The target is an AbrB/MazE/SpoVT family DNA-binding domain-containing protein: MPLTEEVTFKACLQKGNRVQVPKAVRWRFRLESNQVLRVMVCPVDVRMSWETFYGRMDKSGRITIPKLTLSLLQNRARQQTLTGAAMEVTLEPT

The starting design is a 65-residue minibinder: PIPPGMPSFTVRIRRPDGRVYDVRLPKFAEEGLSPAERRALDARERRVDAGYFRGLDRRIAADAQ

This is the structural model for those sequences.
Amino acid sequence: MPLTEEVTFKACLQKGNRVQVPKAVRWRFRLESNQVLRVMVCPVDVRMSWETFYGRMDKSGRITIPKLTLSLLQNRARQQTLTGAAMEVTLEPT
Amino acid sequence: PIPPGMPSFTVRIRRPDGRVYDVRLPKFAEEGLSPAERRALDARERRVDAGYFRGLDRRIAADAQ
Repeated sequence: MPLTEEVTFKACLQKGNRVQVPKAVRWRFRLESNQVLRVMVCPVDVRMSWETFYGRMDKSGRITIPKLTLSLLQNRARQQTLTGAAMEVTLEPT
Repeated sequence: PIPPGMPSFTVRIRRPDGRVYDVRLPKFAEEGLSPAERRALDARERRVDAGYFRGLDRRIAADAQ
């Protein structure tokens, strides 16, 4: 189902640059495998550093952050890696 | 309601009218279970989700007033 609301949650950045969309969120908002989502993401501890991209949710409910997007976030956070970092993730209506 | 002992997390919802709600959702299992464990857990989680959905709607309606 297309989103009609913005939904924000926290997720850790996993290996392979993925973030998990929680099952309770997927069930509540009727999100489906292979659904394309407009995503805003930033590290929790880096204010005003949002990046937006379109991502496809896989069968396990994960979204891969594009390498360019992640590089921009890493530079702003002054970190060489964000793997394991807490990310604030917003799914936007399209 | 979220059963005692079930972990939960906060989700922020922004509605089209600009109103923002912080709500608690149950933290369901994502991976790491045998097929039998998944079937049993999924059945329980579906019951929790159905009951919690009605409670969440009441809270959002109350906040909108």

The target's site includes a strand (Glu6 to Phe9), loop residues Thr4, Glu5 and Pro22, and a helical surface formed by Lys23, Ala24, Val25, Trp27, Arg28 and Phe29.

All structures here are computed, so every binding effect is a prediction rather than a measurement. Each candidate is compared with the parent, the best design so far. Substitutions are in the binder, and their contact partners belong to the target.

## Candidate 1

Q: Binder Arg14, Arg15, Glu30 and Glu31 form salt bridges with target Glu6, Glu5, Arg26 and Arg62, respectively. Is p.Arg14Asp + p.Arg15Phe + p.Glu30Lys + p.Glu31Val a poorer binder than the parent?

A: Yes, it is predicted to be far poorer, with no reliable placement. Removing these charge pairs and putting lysine near target Lys23 and Arg26 may both contribute.

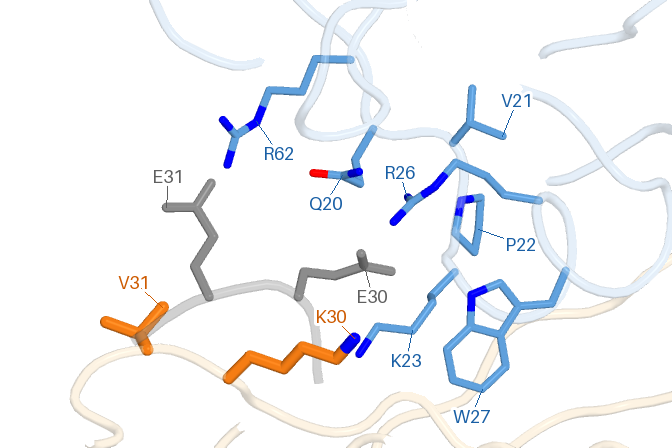
Substitutions p.Glu30Lys + p.Glu31Val are overlaid on the parent's pose, old side chains gray and new orange, with target residues including Lys23, Arg26 and Arg62 blue. These views use one predicted model apiece and draw its polar contacts as dashes; only those that persist from model to model count as bonds in the text.

## Candidate 2

Q: Binder Leu25 touches target Ala24, Glu45 meets Lys23 and Trp27, and Tyr52 grazes Arg28. Is binding enhanced by p.Leu25Asp + p.Glu45Asp + p.Tyr52Phe?

A: No, predicted binding is greatly diminished. The binder shifts, and none of the new residues holds a contact. A charge at formerly nonpolar position 25 may disturb packing.

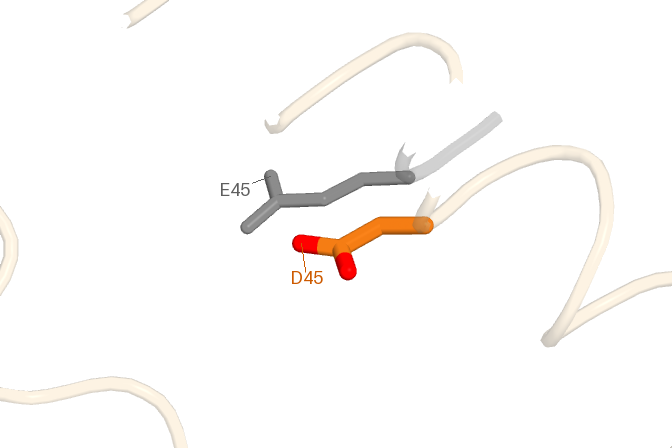
Substitution p.Glu45Asp, with the parent overlaid on the new pose.

## Candidate 3

Q: Binder Arg14, Glu31 and Asp42 pair with target Glu6, Arg62 and Lys23, while Phe53 rests on Arg28. Suppose p.Arg14Lys + p.Glu31Arg + p.Asp42Val + p.Phe53Val is introduced. What happens to binding?

A: Probably little change. Those salt bridges and the Arg28 contact disappear, but Lys14 keeps the backbone hydrogen bond to Glu6. New hydrogen bonds from binder Tyr21 and Glu30 may compensate.

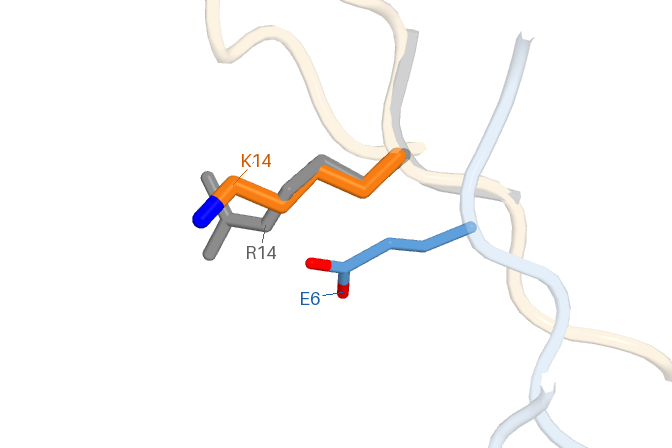
Substitution p.Arg14Lys beside target Glu6.

## Candidate 4

Q: Binder Val11 grazes the target's strand and Val25, Phe28 contacts Lys23, Ala24 and Trp27, and Asp42 and Glu45 pair with Lys23. How does p.Val11Leu + p.Phe28Tyr + p.Asp42Asn + p.Glu45Met rate?

A: Strongly beneficial, most likely, and it becomes the parent. Leu11 nestles against target Val7, Phe9 and Val25, Asn42 hydrogen-bonds to Lys23, and Met45 lies against Lys23 and Trp27. Tyr28 has no lasting contact. Better nonpolar packing may help, but no substitution can be credited alone.

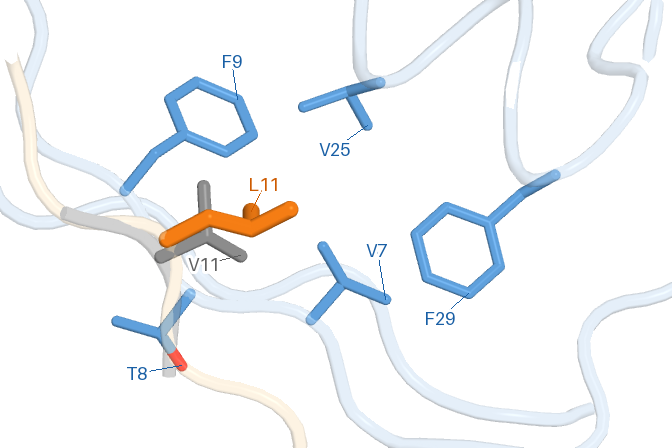
Substitution p.Val11Leu among target Val7, Phe9 and Val25.

## Candidate 5

Q: Binder Ile2 has no stable partner, Thr10 brushes target Thr8 and Phe9, and Leu11 contacts Val7, Phe9 and Val25. Is p.Ile2Pro + p.Thr10Val + p.Leu11Val a poorer binder?

A: No, it is predicted to bind better and becomes the parent. Val11 keeps only Val25, while binder Asp49 gains target Ala24. The contacts do not readily explain the gain, though valine's preference for strands might.

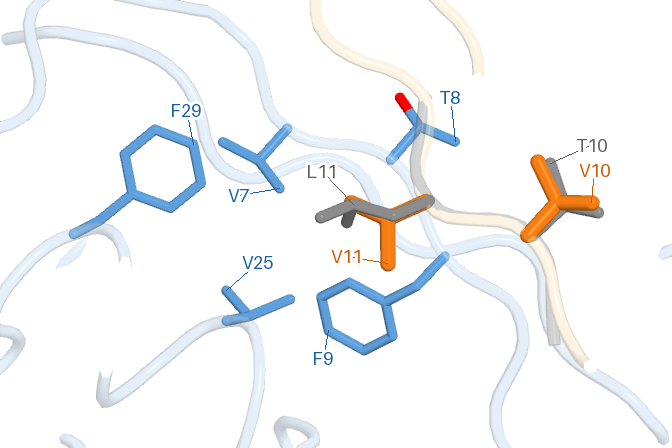
Substitutions p.Thr10Val + p.Leu11Val near target Thr8, Phe9 and Val25.

## Candidate 6

Q: Binder Pro16, in the loop after the first strand, lightly touches target Thr4 and Glu5. Is binding enhanced by p.Pro16Phe?

A: No, modelled binding is sharply diminished. Phe16 finds no stable partner, the binder moves, and its Glu30 loses a salt bridge to target Lys23. A bulky aromatic ring may fit this loop poorly.

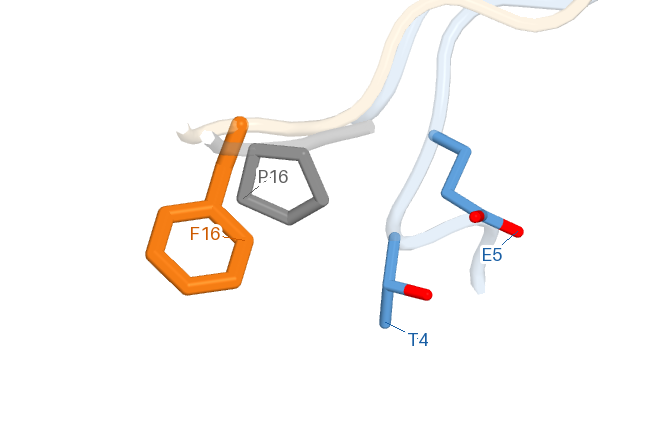
Substitution p.Pro16Phe near target Thr4 and Glu5.

## Candidate 7

Q: Binder Arg12 and Arg14 make backbone hydrogen bonds with target Thr8 and Glu6, Pro16 grazes Thr4 and Glu5, and Asp49 touches Ala24. Suppose p.Arg12Leu + p.Arg14Lys + p.Pro16Leu + p.Asp49Leu is introduced. What follows?

A: Binding probably changes little. Leu49 adds target Trp27 while binder Met45 loses it. Both backbone bonds persist, suggesting that strand pairing matters more than these arginine side chains.

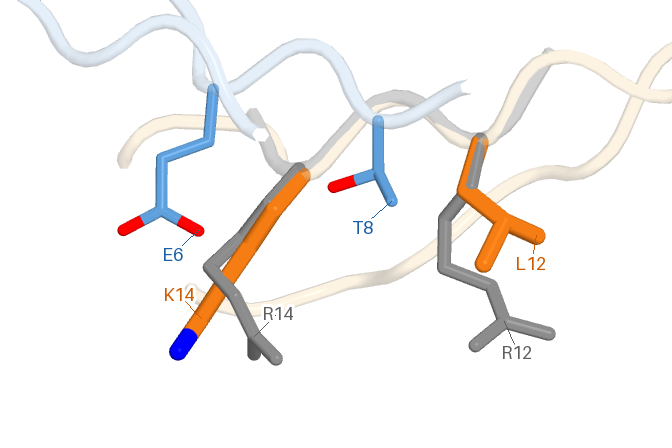
Substitutions p.Arg12Leu + p.Arg14Lys opposite target Thr8 and Glu6.

## Candidate 8

Q: Asp49, on the binder's helix, touches target Ala24. How does p.Asp49Tyr rate?

A: Beneficial, most likely, and it is carried forward as the parent. Tyr49 keeps Ala24 and adds Trp27. An aromatic ring plausibly suits this nonpolar patch better than a carboxylate, which is costly to shield from water.

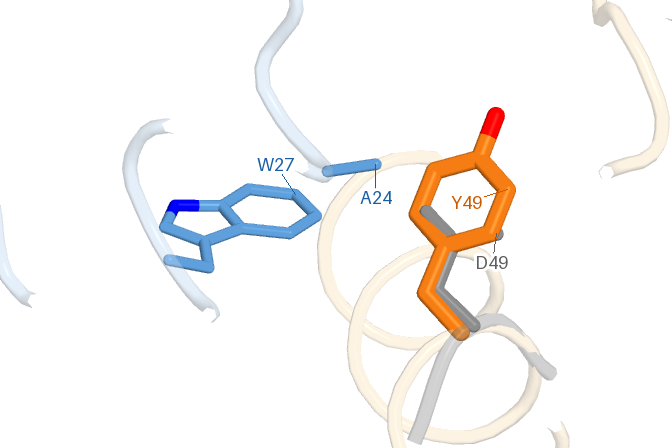
Substitution p.Asp49Tyr beside target Ala24 and Trp27.

## Candidate 9

Q: Binder Val11 contacts target Val25, Arg12 bonds to Thr8's backbone, and Glu30 pairs with Lys23. Is p.Val11His + p.Arg12His + p.Glu30Asp a poorer binder?

A: Yes, poorer by prediction. Those contacts survive and His11 adds Pro22, but binder Phe9 loses target Pro22 and binder Phe53 loses Ala24. The larger, more polar His11 may unsettle neighbouring packing.

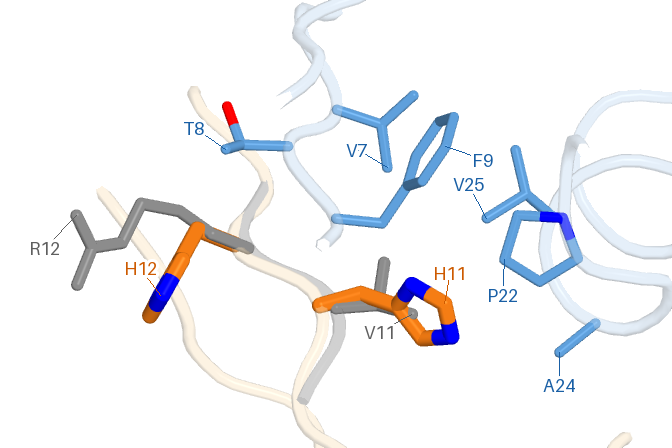
Substitutions p.Val11His + p.Arg12His near target Thr8, Pro22 and Val25.

## Candidate 10

Q: Binder Phe9 rests on target Pro22, Leu25 grazes Ala24, Glu30 pairs with Lys23, and Phe53 contacts Ala24 and Arg28. Is binding enhanced by p.Phe9Trp + p.Leu25Met + p.Glu30Val + p.Phe53Leu?

A: No, it is predicted to fall steeply. Trp9 and Met25 press against Ala24, but Leu53 loses it, and Val30 cannot form the salt bridge. These losses may outweigh the added packing.

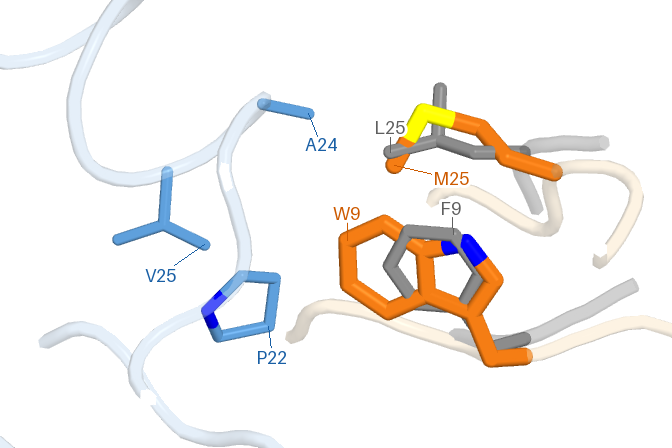
Substitutions p.Phe9Trp + p.Leu25Met near target Pro22, Ala24 and Val25.

## Candidate 11

Q: Binder Arg14 meets target Glu6 through a backbone bond, packing and a salt bridge. Suppose p.Arg14Tyr is introduced. What happens to binding?

A: Probably very little. Tyr14 keeps everything except the salt bridge, which therefore appears dispensable.

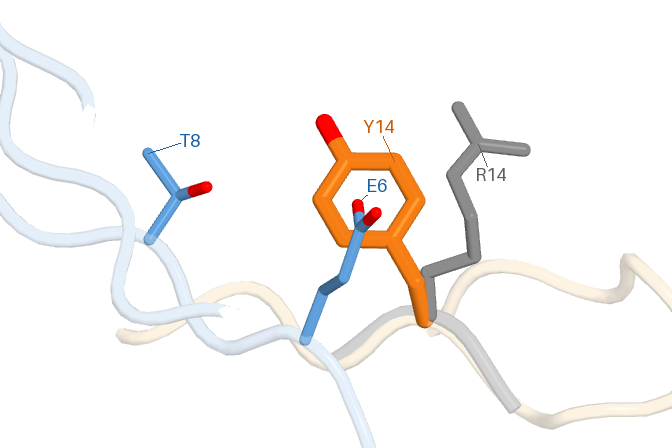
Substitution p.Arg14Tyr beside target Glu6 and Thr8.

## Candidate 12

Q: Binder loop residues Gly5 and Ser34 lack stable partners, while Arg14 pairs with target Glu6. How does p.Gly5Asp + p.Arg14Lys + p.Ser34Gly rate?

A: Neutral, most likely. The loop positions stay unengaged, and Lys14 retains backbone bonding and packing with Glu6, which seems sufficient.

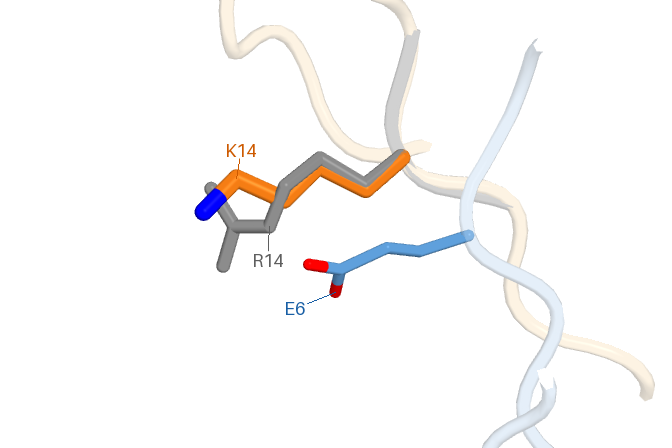
Substitution p.Arg14Lys opposite target Glu6.

## Candidate 13

Q: Binder Val11 contacts target Val25, Ile13 contacts Glu5 and Phe29, Pro16 brushes Thr4 and Glu5, and Met45 meets Lys23 and Trp27. Is p.Val11Phe + p.Ile13Met + p.Pro16Gln + p.Met45His a poorer binder?

A: Yes, it is expected to be poorer. Yet Phe11 adds target Arg28 and Phe29, Met13 keeps its partners, and His45 adds a hydrogen bond to Lys23. The contacts leave this decline unexplained.

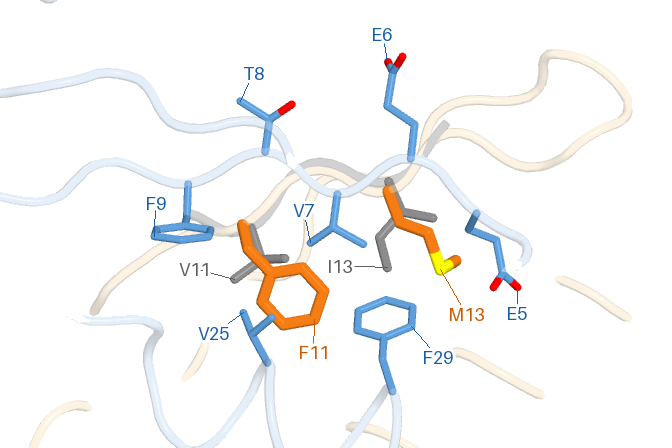
Substitutions p.Val11Phe + p.Ile13Met near target Glu5, Val25 and Phe29.

## Candidate 14

Q: Binder Ile13 touches target Glu5 and Phe29, Arg46 lies against Trp27, and Tyr49 covers Ala24 and Trp27. Is binding enhanced by p.Ile13Met + p.Arg46Asn + p.Tyr49Asp?

A: No, computed binding is greatly diminished. Met13 keeps its partners and Asn46 hydrogen-bonds to Trp27, but Asp49 loses Ala24 and contacts rearrange elsewhere. Undoing the helpful tyrosine substitution probably accounts for part of the drop.

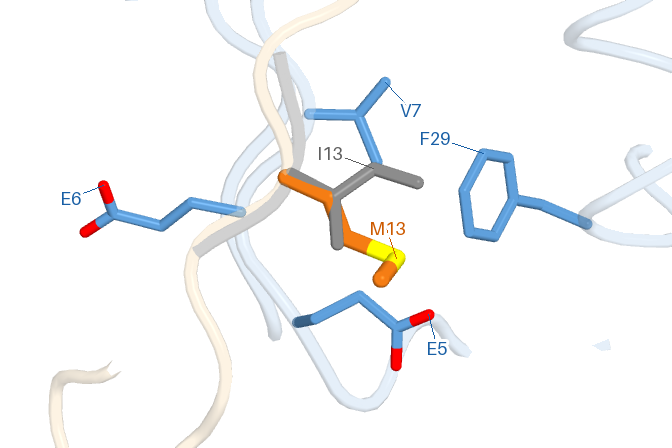
Substitution p.Ile13Met near target Glu5 and Phe29.

## Candidate 15

Q: Binder Phe9 touches target Pro22, Ile13 touches Glu5 and Phe29, and Arg12 and Arg14 bond to Thr8 and Glu6. Suppose p.Phe9Met + p.Arg12Leu + p.Ile13Val + p.Arg14Glu is introduced. What follows?

A: Probably little change in binding, even with Glu14 near the like-charged target Glu6. Met9 and Val13 preserve the packing and both backbone bonds hold, which may explain the tolerance.

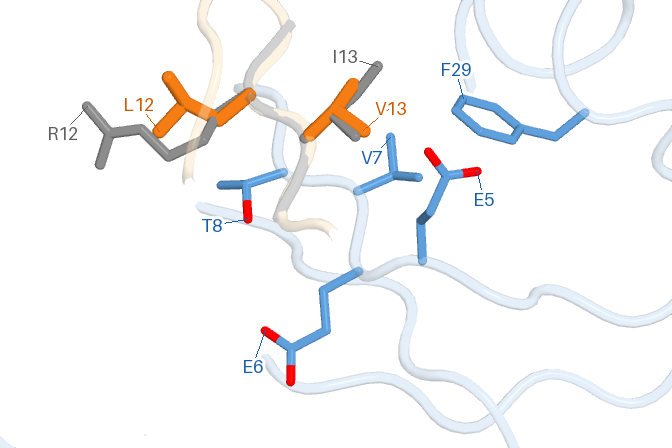
Substitutions p.Arg12Leu + p.Ile13Val near target Glu5, Thr8 and Phe29.

## Candidate 16

Q: Binder Val11 contacts target Val25, Met45 contacts Lys23 and Trp27, and Ala29 and Arg59 lack stable partners. How does p.Val11Leu + p.Ala29Pro + p.Met45Glu + p.Arg59Leu rate?

A: Most likely neutral. Leu11 keeps Val25, and Glu45 keeps Trp27 while forming a salt bridge with Lys23. These look like even exchanges, although binder Phe9 loses target Pro22.

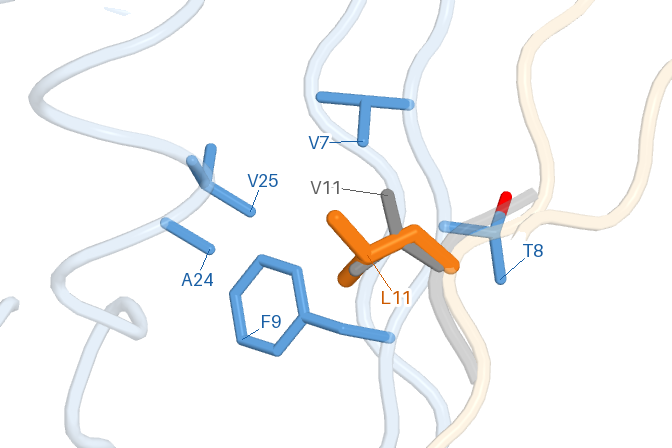
Substitution p.Val11Leu near target Val7, Phe9 and Val25.

## Candidate 17

Q: Binder Phe9 touches target Pro22, Ile13 meets Glu5 and Phe29, and Tyr49 and Phe53 together cover Ala24, Trp27 and Arg28. Is p.Phe9Val + p.Ile13Arg + p.Tyr49Ser + p.Phe53Ile a poorer binder?

A: Yes, far poorer by prediction, and no dependable arrangement emerges. Removing three aromatic rings while placing a charge beside target Phe29 probably undermines the nonpolar interface.

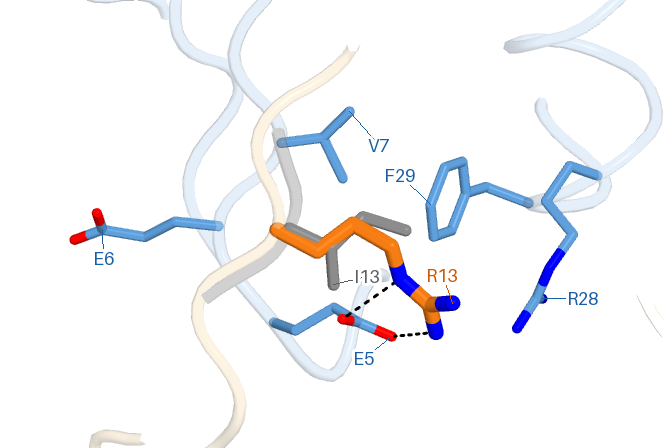
Substitution p.Ile13Arg near target Glu5, Arg28 and Phe29.

## Candidate 18

Q: Binder Phe9 and Val11 rest on target Pro22 and Val25, and Asp57 forms a salt bridge with Arg28. Is binding enhanced by p.Phe9Lys + p.Val11Ser + p.Asp57Leu?

A: No, predicted binding is much diminished, and the binder's position is uncertain. Polar side chains facing a nonpolar patch, along with the missing charge pair, are plausible causes.

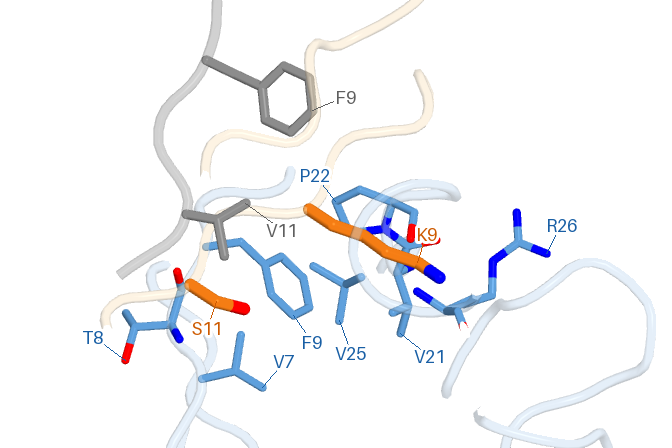
Substitutions p.Phe9Lys + p.Val11Ser overlaid on the parent's pose near target Phe9, Pro22 and Val25.

## Candidate 19

Q: Binder Arg14 pairs with target Glu6, Pro16 grazes Thr4 and Glu5, and Arg46 rests on Trp27. Suppose p.Arg14Gln + p.Pro16Ile + p.Arg46Tyr is introduced. What happens to binding?

A: Probably little change. Ile16 holds no contact, but Gln14 keeps the backbone bond and Tyr46 still lies against Trp27, apparently preserving what matters.

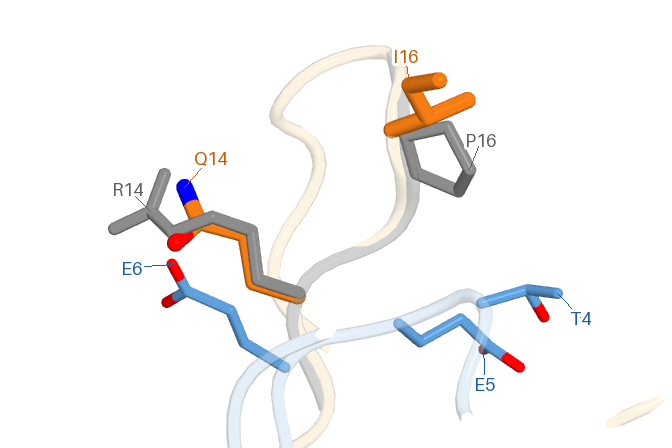
Substitutions p.Arg14Gln + p.Pro16Ile near target Thr4, Glu5 and Glu6.

## The final design

Candidate 8 is the best overall and is predicted to bind far better than the start. It carries p.Ile2Pro + p.Thr10Val + p.Phe28Tyr + p.Asp42Asn + p.Glu45Met + p.Asp49Tyr.

Its sequence is: PPPPGMPSFVVRIRRPDGRVYDVRLPKYAEEGLSPAERRALNARMRRVYAGYFRGLDRRIAADAQ

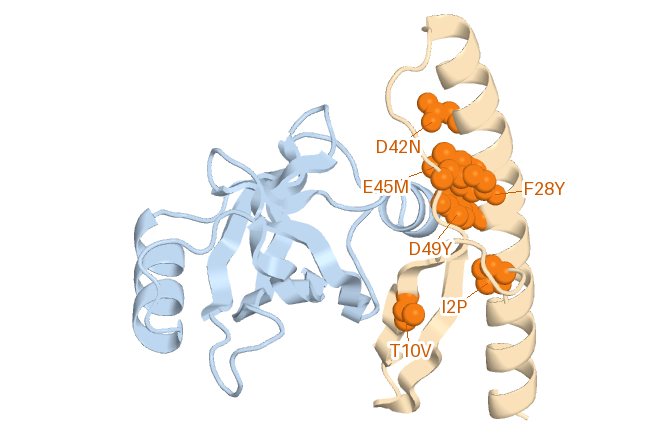
The final complex, target pale blue and binder pale orange, with side chains that differ from the start as orange spheres.

## What this target wants

The predictions favor a binder strand whose backbone at positions 12 and 14 pairs with target Thr8 and Glu6. Those side chains can vary, especially at 14. Binder positions 9, 11 and 13 appear to need nonpolar residues: Phe or Met against target Pro22, Val or Leu against Val25, and Ile or Val against Phe29.

On the binder's helix, the best-supported choice is Tyr49 over target Ala24 and Trp27. Positions 45 (Met or Glu) and 46 (Arg or Tyr) suit side chains long enough to lie against Trp27. Binder Glu30 and Asn42 give target Lys23 polar partners, and binder Phe53 and Asp57 meet target Arg28, though their individual value is untested.

The predictions disfavor phenylalanine at binder position 16 and aspartate in place of Tyr49. On evidence from combined substitutions only, they also disfavor polar or charged residues at 9, 11, 13 and 25, aromatic bulk at 11, and losing the acidic side chain at 30.